The target is a cupin type-2 domain-containing protein from Paenibacillus, possibly one domain of a longer protein, with this sequence: MDIQHFSAGPHPHPYPNSPFTKKILFQEPGRVVFVLTFDPGQQLPVHKHPGACLYATLLEGAGTVYADGQGVEIAHGQAIRVSGEEEFSYRSREHSKSVLYVTLIQS
The starting binder is a nanobody, numbered here, like the target, sequentially along the chain shown: EVQLVESGGGLVQAGESLRLSCAASGSLSDSWEVGWYRQPPGKQREGVAAIGSDGTTYYAESVKGRFAISKANAKNTVYLQMNSLRPEDTAVYYCKVDDDWGDYWGQGTQVTVSS

Predicted starting complex, target first:
């Protein structure tokens, strides 16, 4: 059993003005678990995960998940599943920080 | 998985320029961020410059106006143009690629700037 501890607060940015931060909790062949932390209004750029599936849970805050351009509001405690063939992005609400817990699994 | 190879380092005199290259074994078009770090002698590794997936560039204050980062997705290559080099720019320069699957580091290239 491996336990990773992380803070829900801001993580140090490697560069000034980075749009968000990422912390890898577990990294294994064919899967990775990480946390994304967003300041209000920050956005994860649009991208795909071909051959994989993305599972995410919003641990803190609120924002909009986009899958192939279709936006859905999510809030604390809600979870999503996005196919790797869908374009995925996330935008934190203008007045809310977000902590997004993500698992990416190769199909 | 992405393998990274830096090149273009060397010994130069203050005021001269160097261009570093970072060749990736895989596509950079899926990366969230690609950047350069450096480790000066006896100091901790520090961020130098980065370019995000949307093309937005970021610079440390100490290099702003002198260094320029660019990315050629068709060549899977990231460049760091270093102008007006100073002795304090002496460091091992590392390329880093950040994507969903992990963080990938090159092995580094030495840049030495003599007065």
């Amino acid at each position: 059993m491996d336990i990773q501890h992380f803070s829900a607060g801001p993580h140090p940015h490697p560069y000034p003005n980075s749009p968000f931060t990422k912390k890898i909790l577990f990294q294994e062949p064919g899967r990775v678990v990480f946390v994304l932390t967003f300041d209000p209004g920050q956005q994860l750029p649009v991208h795909k995960h071909p051959g994989a599936c993305l599972y995410a849970t919003l641990l803190e805050g609120a924002g909009t998940v986009y899958a192939d351009g279709q936006g859905v509001e999510i809030a604390h405690g809600q979870a999503i599943r996005v196919s790797g063939e869908e374009e995925f992005s996330y935008r934190s609400r203008e007045h809310s920080k977000s902590v997004l817990y993500v698992t990416l699994i190769q199909s | 998985e992405v393998q990274l190879v830096e090149s273009g380092g060397g010994l130069v005199q203050a005021g001269e320029s160097l261009r570093l290259s970072c060749a990736a074994s895989g596509s950079l078009s899926d990366s969230w961020e690609v950047g350069w770090y450096r480790q000066p002698p006896g100091k901790q590794r520090e961020g130098v410059a980065a370019i995000g997936s949307d093309g937005t560039t970021y610079y440390a204050e100490s290099v702003k106006g002198r260094f320029a980062i660019s990315k050629a997705n068709a060549k899977n290559t990231v460049y760091l143009q270093m102008n007006s080099l100073r002795p304090e720019d002496t460091a091992v320069y590392y390329c880093k690629v950040d994507d969903d699957w992990g963080d990938y580091w090159g092995q580094g290239t030495q840049v030495t700037v003599s007065s």
Every structure and every outcome below was computed by a model, and none of it has been checked by experiment.

Trial 1 made one replacement in the binder's CDR3, D99E. It was computed to be neutral, ranking about level with the starting design, which stayed the running best. Aspartate and glutamate carry the same negative charge and differ by one carbon in length. Neither version gave a reliable predicted placement on the target, so no contact can be credited or blamed.

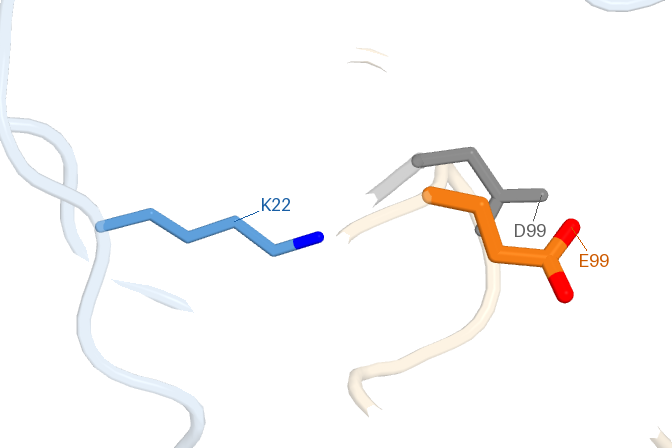
Close-up of D99E near target residue K22, with the old side chain in gray, the new one in orange and the target's residues in blue. Dashes in these pictures mark polar contacts in a single prediction; the description keeps to bonds found in a majority of the models.

Trial 2 paired W32F in CDR1 with G52F in CDR2. The pair brought a predicted gain and became the running best. Before it, neither position could be placed reliably against the target. Afterwards, F32 was modelled against the target's F20, L44, P45 and H47, and F52 against P19, F20 and P45. This patch is largely nonpolar, so two phenylalanines probably suit it, but the trial does not show how much each one contributed.

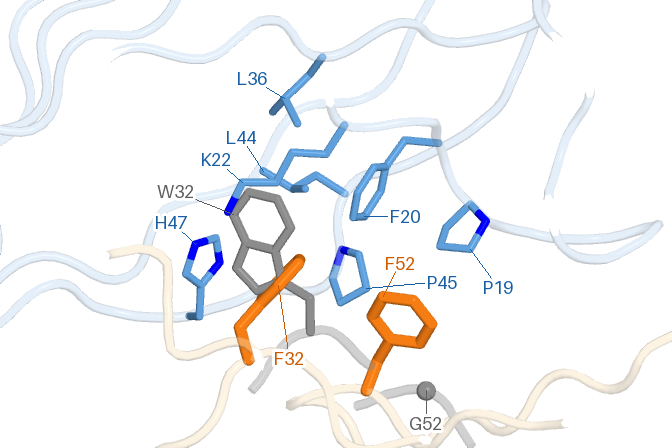
Close-up of W32F and G52F, with target residues P19, F20, K22, L36, L44, P45 and H47.

Trial 3 replaced an acidic residue late in CDR3 with a basic one, D103R. The calculation disfavored it, and the running best was kept. D103 had made only marginal contact with the target's Q27, and R103 could not be placed with any confidence. Reversing the charge is a drastic change, but the contacts do not show why it cost anything.

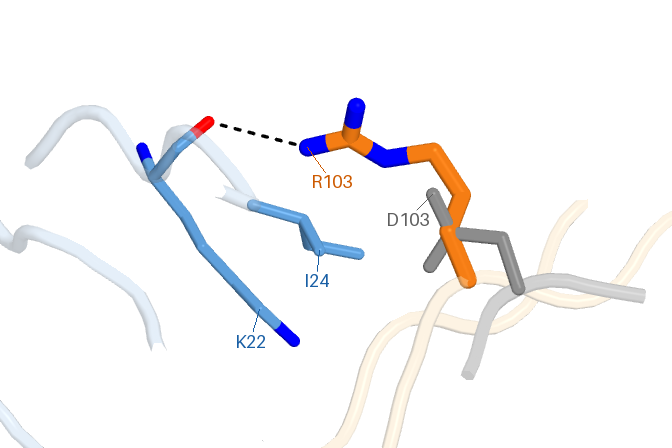
Close-up of D103R, with target residues K22 and I24.

Trial 4 changed two neighbors in CDR2, F52L/S53P. The double variant underperformed in silico and was not carried forward. In the running best, F52 lay against P19, F20 and P45, while the side chain of S53 hydrogen-bonded to the backbone of V46. Neither contact could be modelled reliably afterwards. Proline's side chain cannot form the hydrogen bond that serine's did, which may be part of the loss, but the leucine beside it changed at the same time and the two effects cannot be separated here.

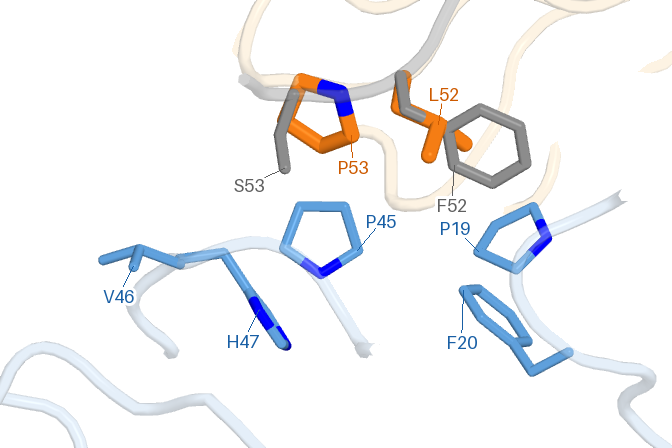
Close-up of F52L and S53P, with target residues P19, F20, P45, V46 and H47.

Trial 5 put two basic residues into CDR2, S53K/Y58R. The result was a predicted loss, and the running best stood. The S53 hydrogen bond to the backbone of V46 was again at stake, along with the packing of Y58 against Y15, N17, S18 and P19 on the target. Neither new side chain had a dependable placement. Two added positive charges may suit this surface poorly, though the pair leaves open which replacement did the harm.

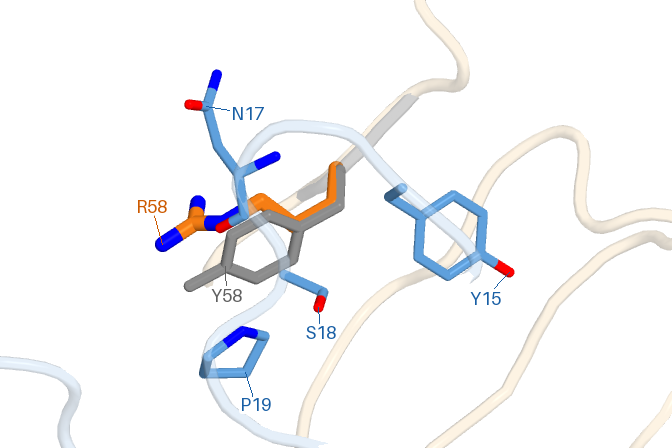
Close-up of Y58R, laid onto the earlier design's pose, with target residues Y15, N17, S18 and P19.

Trial 6 removed a charged side chain from CDR3, D100G. It was computed to be favorable and became the running best. On paper this looks like a sacrifice: D100 had formed a salt bridge with the target's K22 and hydrogen bonds to H47 and H49, whereas G100 only grazed K22, V32, H49 and L104. One inference is that holding a charged group in this spot cost more than its contacts repaid.

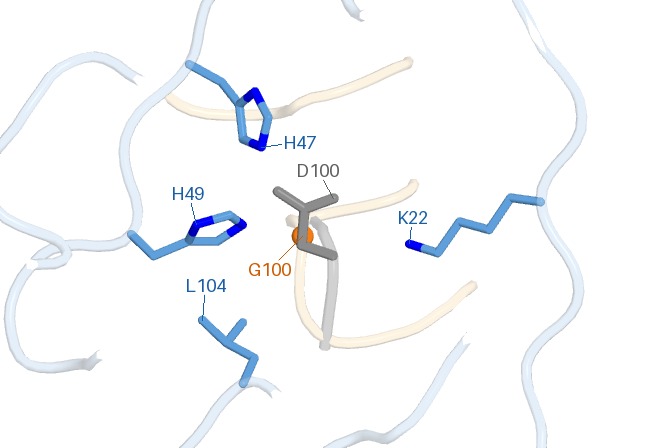
Close-up of D100G, with target residues K22, H47, H49 and L104.

Trial 7 replaced an acidic residue in CDR1 with a nonpolar one, E33M. The calculation strongly favored it, and it was carried forward as the running best. E33 had come only marginally near the target's Y15, while M33 packed against it. The binder also settled differently: F32 now reached Y15, and Y37, a framework residue, packed against H13 and hydrogen-bonded to the backbone of P14. In exchange, A50 and Y58 gave up their contacts with Y15. An uncharged, nonpolar side chain is probably a better partner for the tyrosine ring than a carboxylate, although the shift means the gain may not come from position 33 alone.

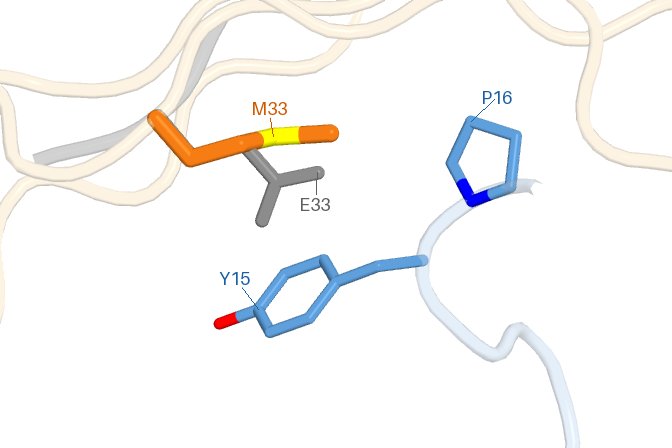
Close-up of E33M, with target residues Y15 and P16.

Trial 8 lengthened an acidic side chain in CDR2 by one carbon, D54E. This was a large predicted loss, so the running best remained in place. Both the old and the new residue packed against the target's P45, and the charge was unchanged. The listed contacts therefore do not explain the drop; the extra length may simply fit badly.

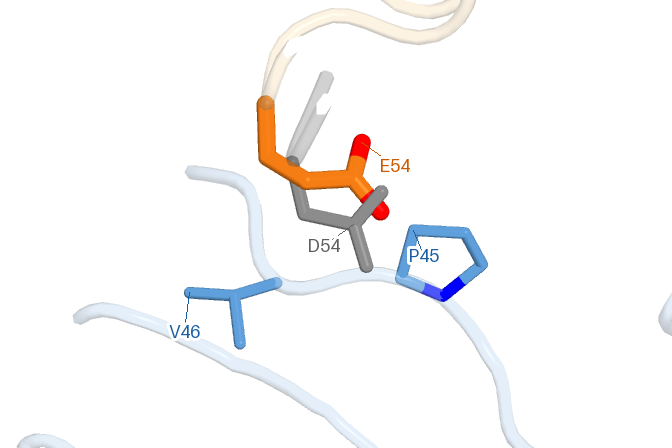
Close-up of D54E, with target residues P45 and V46.

Trial 9 returned to the far end of CDR2 with Y58K. It came out level with the running best in the calculation, and the running best was kept. Y58 had packed against the target's N17, S18 and P19, whereas K58 made only slight contact with P16, N17 and S18. Losing that packing had no visible cost, which suggests that the tyrosine ring contributed little here.

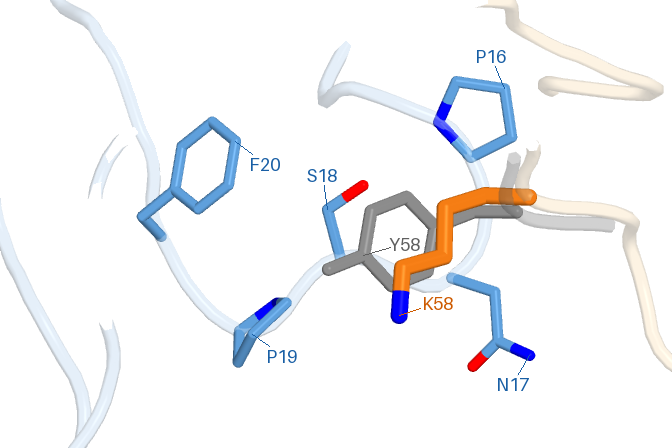
Close-up of Y58K, with target residues P16, N17, S18, P19 and F20.

Trial 10 replaced the CDR1 phenylalanine with a small polar residue, F32T. It was strongly disfavored by the calculation and was not carried forward. F32 had touched Y15, F20, L44, P45 and H47; T32 kept only H47. M33 also lost its packing on Y15, and Y37 lost both H13 and its hydrogen bond to the backbone of P14, though Y37 and A50 moved onto Y15 and F52 onto P19. Threonine is probably too small and too polar to fill the space the aromatic ring had occupied. Because this was a single replacement, it ties the loss to position 32.

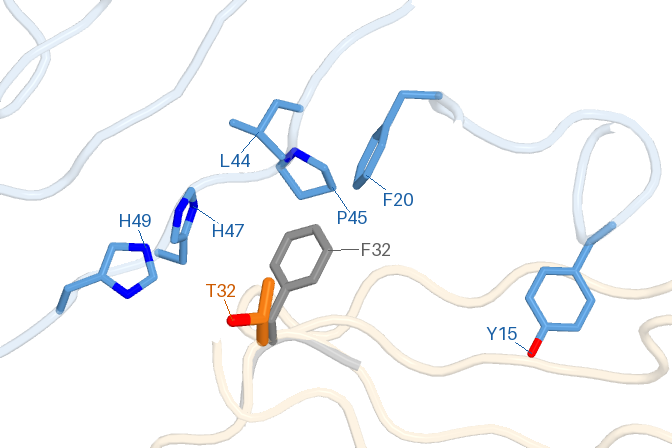
Close-up of F32T, with target residues Y15, F20, L44, P45, H47 and H49.

Trial 11 joined a CDR2 replacement to one in CDR3, Y59M/D98E. The pair underperformed badly in silico, leaving the running best unchanged. Y59 had made a hydrogen bond to N17 through its own backbone, and M59 held no steady contact. D98 had hydrogen-bonded to Y15 and formed a salt bridge with K22; E98 only packed against K22. The binder shifted as well, with F32 losing Y15 and P45 while D30 reached K48. The longer acid may have been unable to keep both of D98's interactions, but the loss cannot be assigned to either replacement.

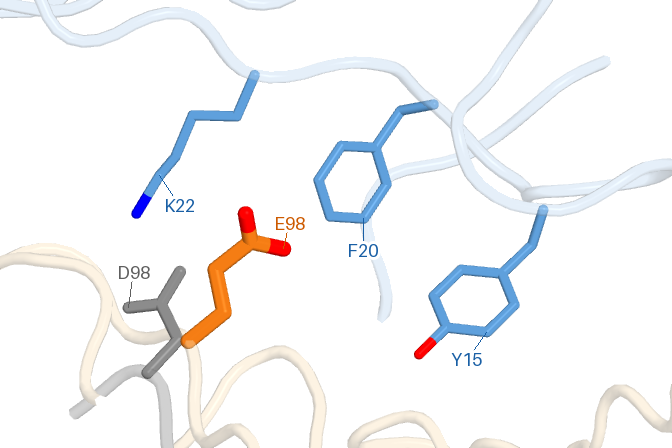
Close-up of D98E, with target residues Y15, F20 and K22.

Trial 12 exchanged one aromatic residue for a larger one, Y58W. A large predicted loss followed, and the running best was retained. W58 packed against the same three target residues as Y58 had, N17, S18 and P19. The differences lay elsewhere: F32 lost Y15, and Y37 moved from H13 and the P14 backbone to Y15. Tryptophan's bulk may have disturbed these neighbors.

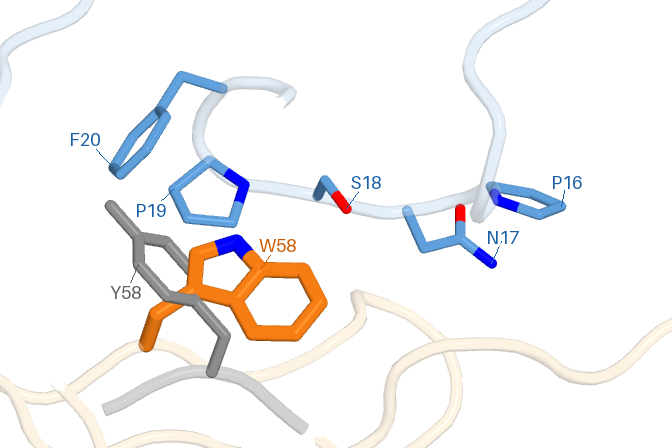
Close-up of Y58W, with target residues P16, N17, S18, P19 and F20.

Trial 13 put the aspartate back into CDR3, G100D, now with M33 present. It was computed to be highly unfavorable, and G100 stayed in the running best. D100 regained its salt bridge with K22 and its hydrogen bonds to H47 and H49. Meanwhile Y37, R45 and W105 all lost their packing on the target's H13. As in trial 6, the cost of placing a charge here may have outweighed the contacts it made.

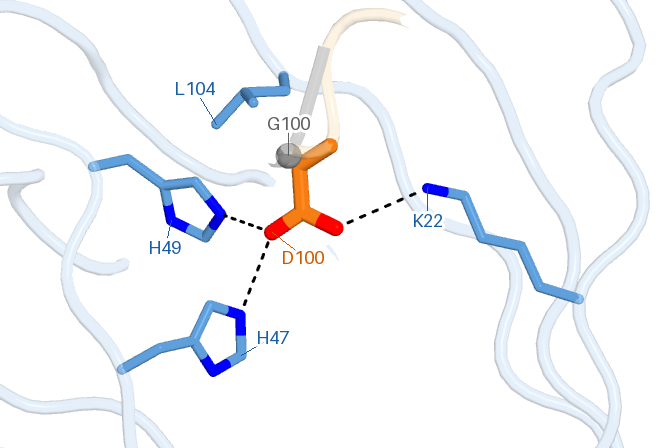
Close-up of G100D, with target residues K22, H47, H49 and L104.

Trial 14 placed a rigid residue in CDR2, Y59P. It was a predicted loss, though not among the heaviest, and the running best did not change. The backbone hydrogen bond from position 59 to N17 survived, so that contact does not account for the result. Y37 and R45 did lose their packing on H13, and proline's rigidity may have played a part.

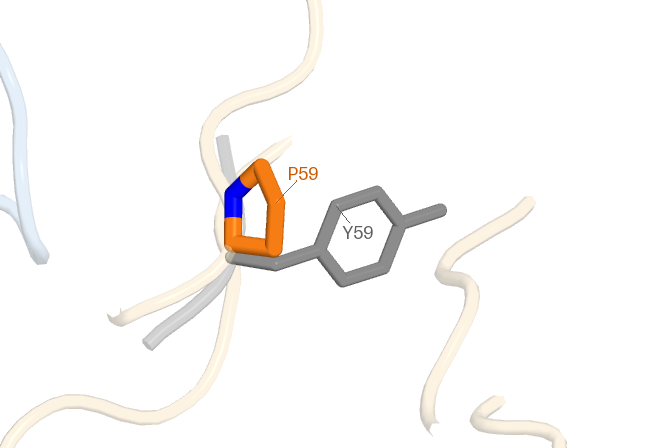
Close-up of Y59P, where no target residue lies near enough to be drawn.

Trial 15 added a single hydroxyl group to the CDR2 phenylalanine, F52Y. The calculation disfavored it heavily, and F52 was kept. Y52 still packed against F20 and P45, but it touched P19 where F52 had touched Y15. F32 also lost Y15, and Y37 lost H13 and the P14 backbone. A polar group is probably unwelcome in such a nonpolar setting.

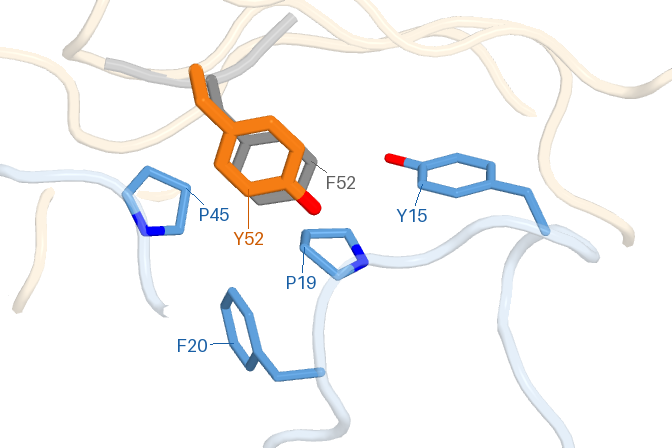
Close-up of F52Y, with target residues Y15, P19, F20 and P45.

Trial 16 enlarged a small CDR2 residue, A50L. It fell far behind the running best in silico and was dropped. A50 had packed against P16, and L50 packed against P19 instead. The binder shifted, and both F32 and M33 lost their contact with Y15. The likeliest reading is that the larger side chain crowded this part of the interface.

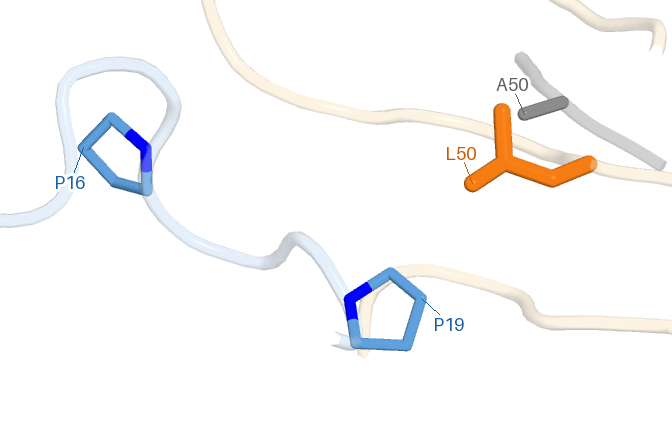
Close-up of A50L, with target residues P16 and P19.

Trial 17 made one of the trial 4 replacements on its own, F52L. It was computed to be strongly unfavorable, and the running best held. L52 packed against P19 and P45 but no longer reached Y15 or F20, and F32 lost Y15 too. Leucine is nonpolar but smaller than phenylalanine and not aromatic, so greasiness alone does not seem to be enough at position 52.

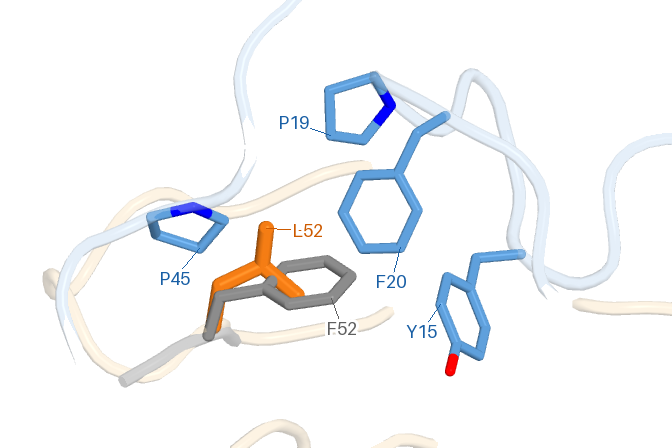
Close-up of F52L, with target residues Y15, P19, F20 and P45.

The overall best is therefore the design from trial 7, which carries W32F, G52F, D100G and E33M and is predicted to be far better than the start: EVQLVESGGGLVQAGESLRLSCAASGSLSDSFMVGWYRQPPGKQREGVAAIFSDGTTYYAESVKGRFAISKANAKNTVYLQMNSLRPEDTAVYYCKVDDGWGDYWGQGTQVTVSS

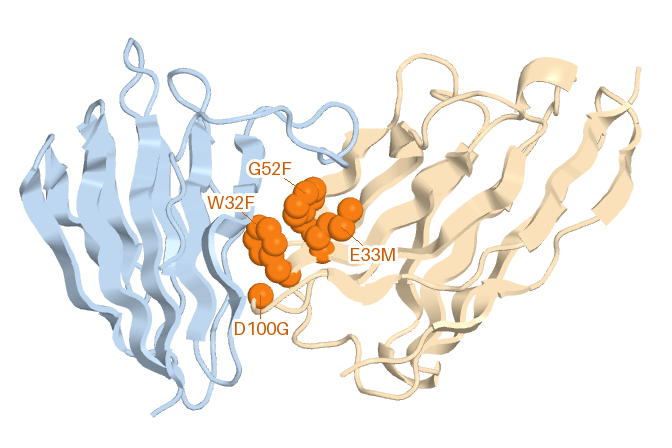
The whole final complex, with the target in pale blue, the binder in pale orange and the side chains that differ from the start as orange spheres.

Taken together, the predictions favor a binder that offers this target a nonpolar, partly aromatic surface. Position 32 wants a phenylalanine against Y15, F20, L44, P45 and H47, and a small polar residue there should be avoided. Position 52 also wants phenylalanine, since both tyrosine and leucine were costly. Position 33 favors methionine over glutamate beside Y15, and position 50 should stay small.

Charge needs care. Position 100 did better as glycine than as aspartate in two different backgrounds, even though the aspartate made more contacts. At position 54, aspartate is favored over the longer glutamate. D98 is worth keeping for its predicted links to Y15 and K22, but it was changed only together with Y59, so its own value is unproven. The same doubt applies to S53 and its hydrogen bond to the backbone of V46. An arginine at position 103 is best avoided, though for no clear reason.

Position 58 tolerated lysine but not tryptophan, and arginine appeared there only in a losing pair. Position 59 offers N17 its backbone, yet proline was still unfavorable. W101 was never varied, but it has the broadest set of modelled contacts, packing against G30, R31, A52, L104, I105 and Q106, so it is a sensible residue to preserve. So are Y37, R45 and W105, which meet H13: that packing was lost, in whole or in part, in many of the variants that ranked lower.